Student: The target is the nitrite reductase small subunit NirD from Actinomycetes.

Target sequence: MTVLTRETHSTAVETLTWTPVVEEHRLERDVGAAALLKGRHIALYRTWNDRLYASSNVDPDTGASVLSRGIVGESGGVPTIASPLLKAVFNLETGECLTNDELSVETYPVRVVDGIIQVGLDF

Starting minibinder sequence: QNYNFAELLKRAQVDSPDGTAAIIEVLRADYDDDDDDGEYLVSIFIFEGKEVLYDEDYPFDTEEEAKKYFKEIVEELKKLGPKKFKELL

Co-folded model of the target and the binder:
Amino acid sequence: MTVLTRETHSTAVETLTWTPVVEEHRLERDVGAAALLKGRHIALYRTWNDRLYASSNVDPDTGASVLSRGIVGESGGVPTIASPLLKAVFNLETGECLTNDELSVETYPVRVVDGIIQVGLDF
Amino acid sequence: QNYNFAELLKRAQVDSPDGTAAIIEVLRADYDDDDDDGEYLVSIFIFEGKEVLYDEDYPFDTEEEAKKYFKEIVEELKKLGPKKFKELL
Repeated sequence: MTVLTRETHSTAVETLTWTPVVEEHRLERDVGAAALLKGRHIALYRTWNDRLYASSNVDPDTGASVLSRGIVGESGGVPTIASPLLKAVFNLETGECLTNDELSVETYPVRVVDGIIQVGLDF
Repeated sequence: QNYNFAELLKRAQVDSPDGTAAIIEVLRADYDDDDDDGEYLVSIFIFEGKEVLYDEDYPFDTEEEAKKYFKEIVEELKKLGPKKFKELL
């Protein structure tokens, strides 16, 4: 392969734009933080056990950009975010709402490169 | 203003029996320029159920000024409740 970013088995990774956001240590555990990345309202979360997650910051029930202000938690070992508005609870791994199966939020891949959190966005 | 990331420095929530609530935050906003100018924000977010009643950010030059304002706002919210506080804004 003459190209370092080979487009084979990992095609989804090759089509993502990895946007640097913040040093890992600046994201507090068990809270959300808001970002605006390439025009998208994103919430970042760091759980108590140092796993990182990203979702849309938009509460799908209301359209308000508020999820970073919610309560980071855990349900049956699954990391969650509860919206401040109506307490809808979302699985941070899948985006599925645990309290209303008609709702979901978009989630995004997250990685750390040289101590910097990056969010993977598709365009 | 568009920020890349808003670092959370402090957060408080004030609830009322009338169903209104407020979340107040001190944030350090990172913007797209080469130098982080260190803009500090106090975010005041007031809501009731699904309804956002108020959502504004107030800029400050220093963390100390932002934290002083934060304390004053939280004290006023506890005194008045979020509904009355919002009516006086």

Every structure and effect discussed here comes from computational prediction, not measurement.

Imagine a variant that differs from the start only by E7K. The binder's E7 rests against target R26 and forms a salt bridge with it. How would affinity compare?

Tutor: Predicted affinity is far lower. K7 pairs with target E28 instead, which apparently cannot make up for losing the acidic partner of R26. The starting design remains the baseline.

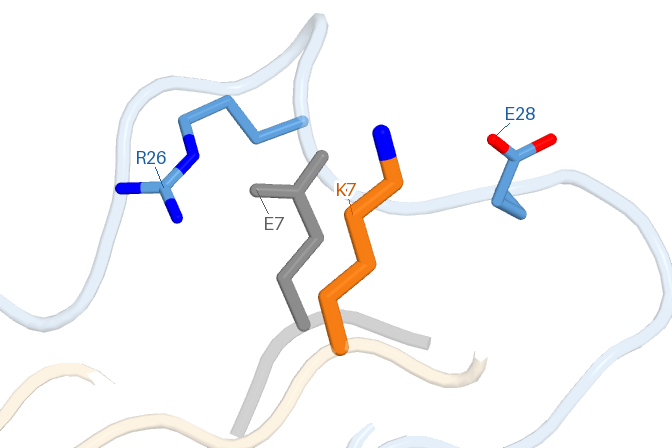
E7K beside target R26 and E28, with the old side chain gray, the new one orange and target residues blue. Here and below, any dashes link polar atoms that lie close in one sampled model; the text counts only contacts that most of the models share.

Student: Binder F5, in the first strand, nestles against target V21, V22, A33 and L44. Can F5Y be regarded as beneficial?

Tutor: No, it is predicted to be detrimental. Tyrosine keeps the other contacts but loses L44. Its added hydroxyl probably suits this hydrophobic patch poorly.

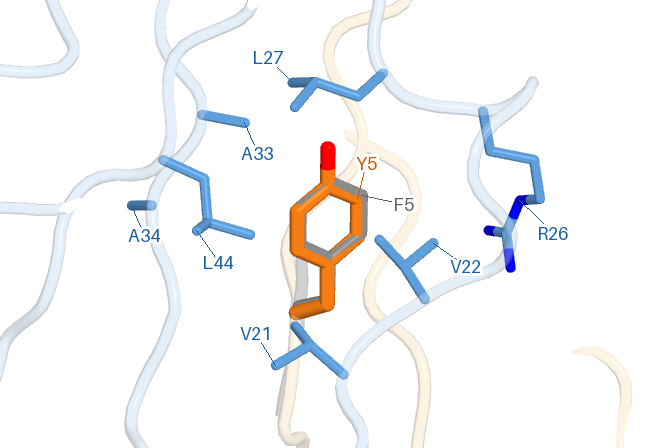
F5Y among target residues including V21, V22, A33 and L44.

Student: Binder A6 makes a backbone hydrogen bond with target A34. Does A6E undermine what the baseline does well?

Tutor: No, it builds on it, with better predicted binding, so A6E joins the baseline. The backbone bond persists, while binder Y3 now touches target L37 and binder K50 settles against target D61. The glutamate gains no contact of its own, so the cause is unclear.

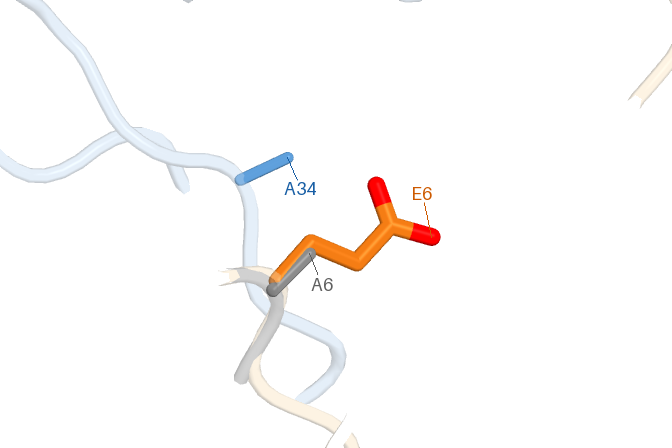
A6E next to target A34.

Student: Binder L8 leans on target V31. What is your verdict on L8H: a help, a hindrance or neither?

Tutor: A major hindrance to predicted binding. Histidine still reaches V31, but binder K50 loses its snug fit against target D61. A polar ring is plausibly a poor replacement for leucine against valine's hydrocarbon side chain.

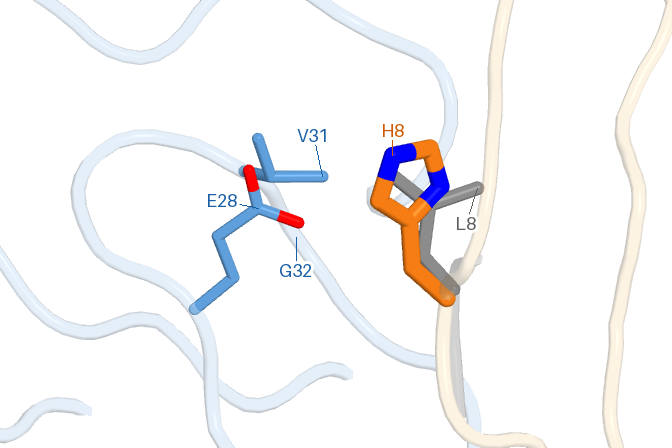
L8H near target E28, V31 and G32.

Student: Binder V52, in the fourth strand, only grazes target A64. How would you characterise the impact of V52F on the bound state?

Tutor: The modelled bound state is destabilised. Phenylalanine finds no consistent target contact, so the extra bulk may simply fit badly here.

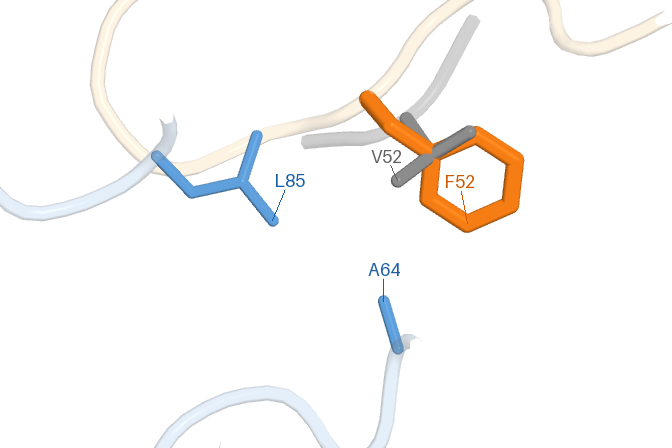
V52F with target A64 and L85.

Student: Binder F45, in the third strand, lies against target V66, R69 and L85. Would ordering F45N give me a better binder?

Tutor: No, a far worse one is expected. Asparagine only brushes R69. Binder E25 comes to rest against that arginine, but binder D55 loses its salt bridge to it. A small polar side chain probably leaves this surface without the hydrophobic cover it needs.

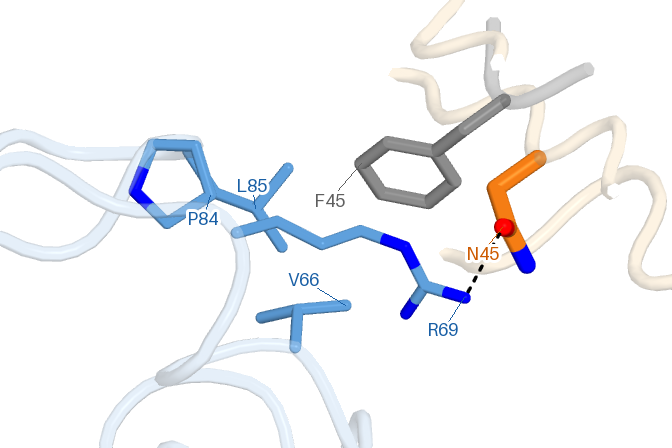
F45N facing target V66, R69, P84 and L85.

Student: Suppose the only substitution is D55S, at the binder's fourth-strand aspartate that pairs with target R69. How would affinity compare with the baseline?

Tutor: It is predicted to be lower. Serine makes only marginal contact with R69 and has no charge to offer, so the missing salt bridge is the likely cost.

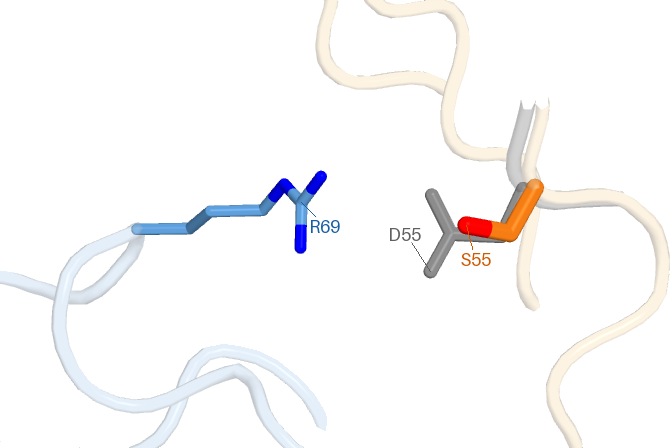
D55S beside target R69.

Student: Binder E25, in the second strand, also forms a salt bridge with target R69. Is E25Y beneficial for engaging the target?

Tutor: No, it is computed to be strongly detrimental. Tyrosine lies against R69 and hydrogen bonds to its backbone, while binder E6 takes up a salt bridge with it. Other first-strand contacts shift too: binder F5 trades target L44 for R26, binder Y3 leaves target L37, and binder E7 fits less closely against R26. The bulky ring may be disturbing the wider interface.

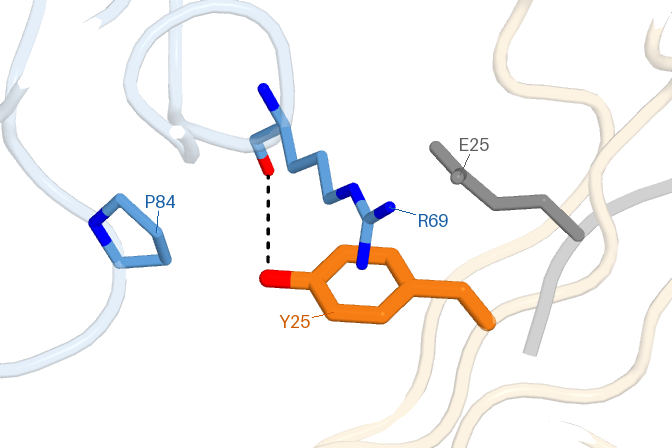
E25Y near target R69 and P84.

Student: Binder N4 shares a backbone hydrogen bond with target L36, and binder F45 covers target V66, R69 and L85. Does N4S+F45L undermine the baseline?

Tutor: No, it improves predicted binding, and both substitutions are carried forward. S4 keeps the backbone bond, L45 retains V66 and R69, and binder V52 takes over contact with L85. Binder E25 now rests against R69 without a salt bridge. Leucine seems to preserve hydrophobic cover that asparagine could not, but neither substitution can be credited alone.

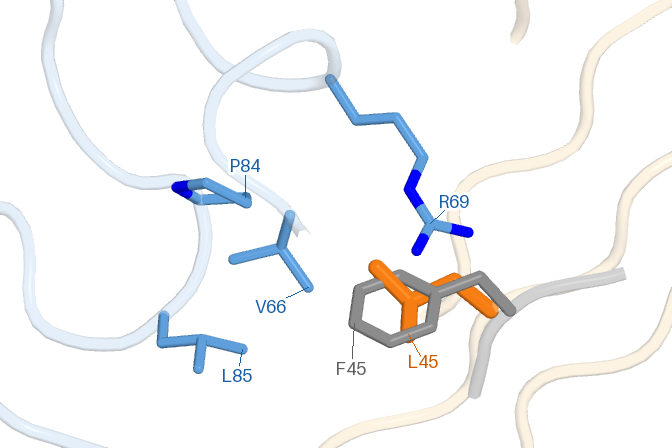
F45L facing target V66, R69, P84 and L85.

Student: Binder Q13, further along the first strand, has no lasting contact with the target. Is Q13Y a help, a hindrance or neither?

Tutor: Neither, really, in the prediction. Tyrosine finds no partner either, presumably because the position lies too far from the target. The baseline keeps Q13.

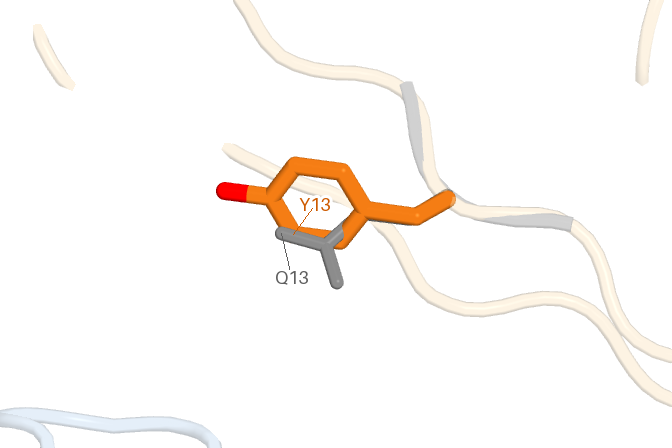
Q13Y, with no target residue close enough to be drawn.

Student: Binder Q1, in the loop that opens the chain, also lacks a steady contact. What does Q1P do to the bound state?

Tutor: Its computed stability is essentially unaltered. Proline skims target L36, probably too lightly to matter, and Q1 stays.

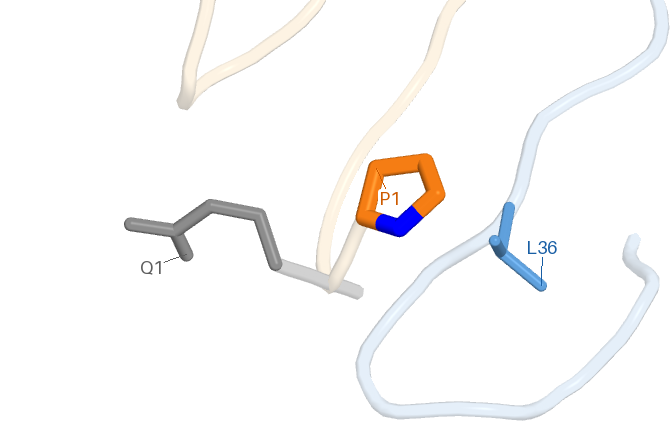
Q1P near target L36.

Student: Binder S16 makes no regular target contact, while binder R28 sits near the similarly charged target R26. Would ordering S16G+R28L give me a better binder?

Tutor: No, an equivalent one is expected, so the pair is not adopted. G16 remains out of contact and L28 just brushes R26. Removing a possible repulsion brings no evident gain in this combination.

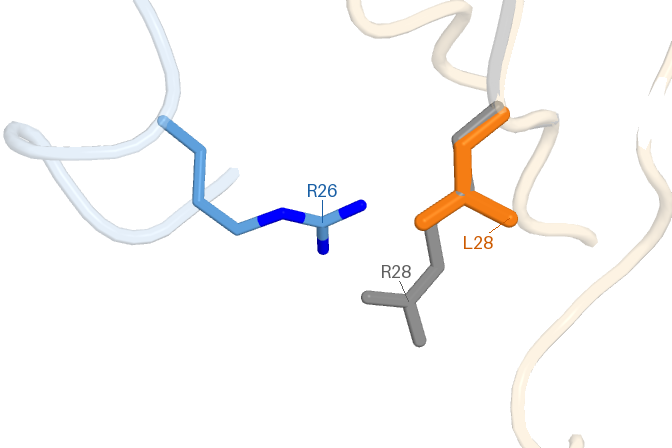
R28L beside target R26.

Student: Picture the baseline with only S4Q, at the binder serine whose backbone bonds to target L36. How would affinity compare?

Tutor: Predicted affinity is roughly unchanged, and S4 stays. Glutamine makes the same bond, which uses only main-chain atoms and so probably tolerates different side chains.

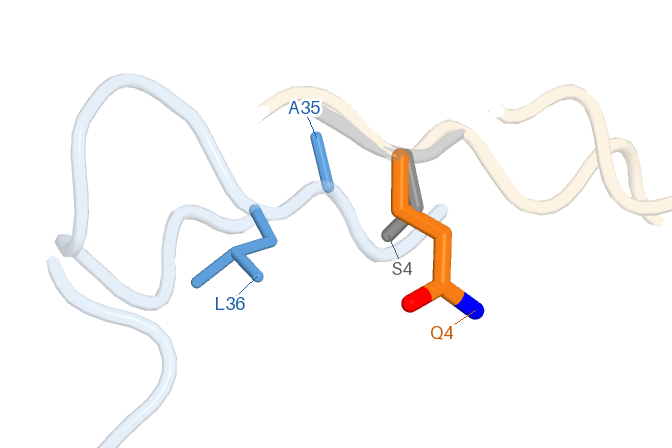
S4Q alongside target A35 and L36.

Student: With binder S4 bonded to target L36 and binder E25 resting on target R69, can S4E+E25R be regarded as beneficial?

Tutor: No, it is predicted to be detrimental. E4 keeps the backbone bond and adds packing against L36. R25 still contacts R69 but brings a positive charge beside it. Binder S43 loses its hydrogen bond to R69, and binder R11 stops leaning on that residue, moving its own hydrogen bond from the backbone of target S68 to that of R69. Repulsion is a plausible cause, though the two substitutions are not separated.

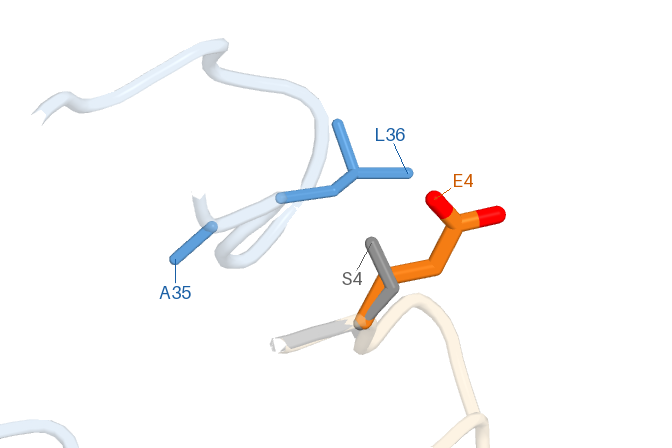
S4E alongside target A35 and L36.

Student: Binder K50, in a loop, forms a salt bridge with target D61 and touches target T62 and L86. Does S4V+K50N, which also replaces the serine bonded to target L36, undermine the baseline?

Tutor: No, predicted binding keeps pace, and the baseline stands. V4 retains the backbone bond and leans on L36. N50 still touches T62 and L86, and hydrogen bonds to D61 and the backbone of L86. These new contacts may offset the lost salt bridge.

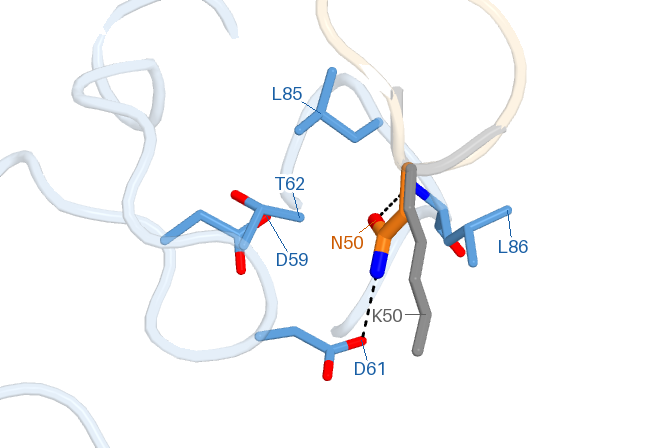
K50N among target residues including D61, T62 and L86.

Student: In the binder's second strand, I23 sits against target P84 and D30 forms a salt bridge with target R26. What is your verdict on I23P+D30E?

Tutor: A large hindrance, according to the prediction. E30 keeps the salt bridge, but P23 leaves P84 and only grazes target R69. Binder F47 also loses P84, binder F5 loses target L44, and binder E7 loosens against R26. Binder R11 and E25 gain polar contacts with R69, evidently not enough to compensate. Proline lacks a backbone hydrogen bond donor and may distort the strand, although D30E could share the blame.

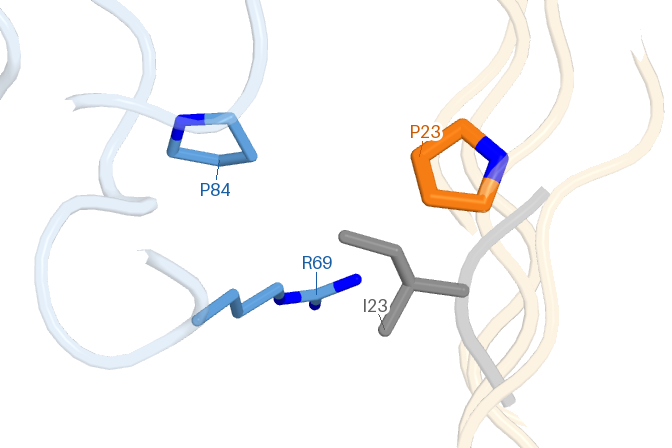
I23P near target R69 and P84.

Student: Would ordering R28L alone, replacing the binder arginine close to target R26, give me a better binder?

Tutor: No, the prediction is for an equivalent one, so R28 stays. Leucine again makes only glancing contact with R26, and the result suggests that these neighbouring positive charges cost little.

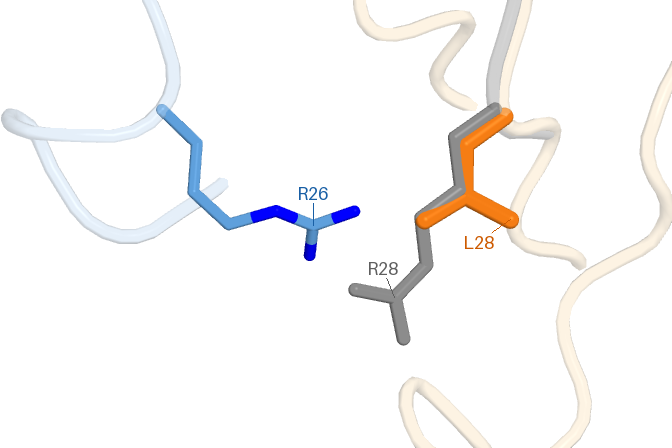
R28L next to target R26.

Student: Which design comes out best overall?

Tutor: The baseline carrying N4S+A6E+F45L. It is predicted to bind far better than the start, and its interface is modelled with confidence.

Final sequence: QNYSFEELLKRAQVDSPDGTAAIIEVLRADYDDDDDDGEYLVSILIFEGKEVLYDEDYPFDTEEEAKKYFKEIVEELKKLGPKKFKELL

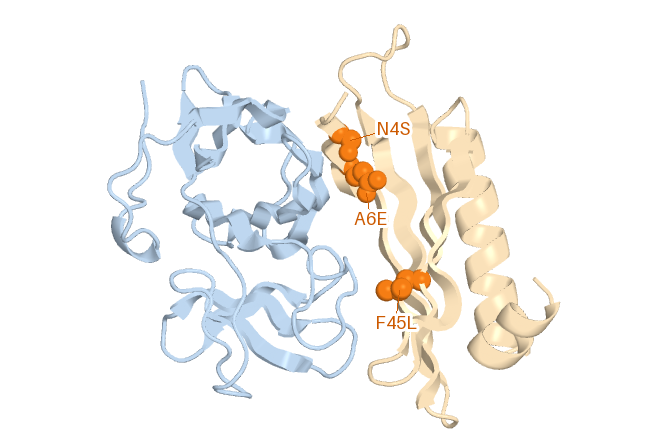
The whole final complex, with the target pale blue, the binder pale orange and the side chains that differ from the start as orange spheres.

Student: What does this target want from a binder?

Tutor: The predictions favor a first strand that pairs with the backbone of target L36 and A34 through binder positions 4 and 6. Position 4 accepts several side chains, and glutamate does better than alanine at 6. Around them, the binder does best with F5 on the patch formed by target V21, V22, A33 and L44, with L8 on target V31, and with an acidic E7 facing target R26.

Target R69 is the other focus. The favored binder surrounds it with acidic E25 and D55 and a hydrophobic residue at 45, leucine in the best design, while keeping I23 against target P84. The substitutions tried at binder positions 1, 13, 16, 28 and 50, some only in pairs, make little difference.

The predictions argue against more polar side chains at 5, 8 and 45, a positive charge at 7, and bulky aromatics at 25 or 52. Less certainly, since each comes with a second substitution, they also disfavor arginine at 25 and proline at 23.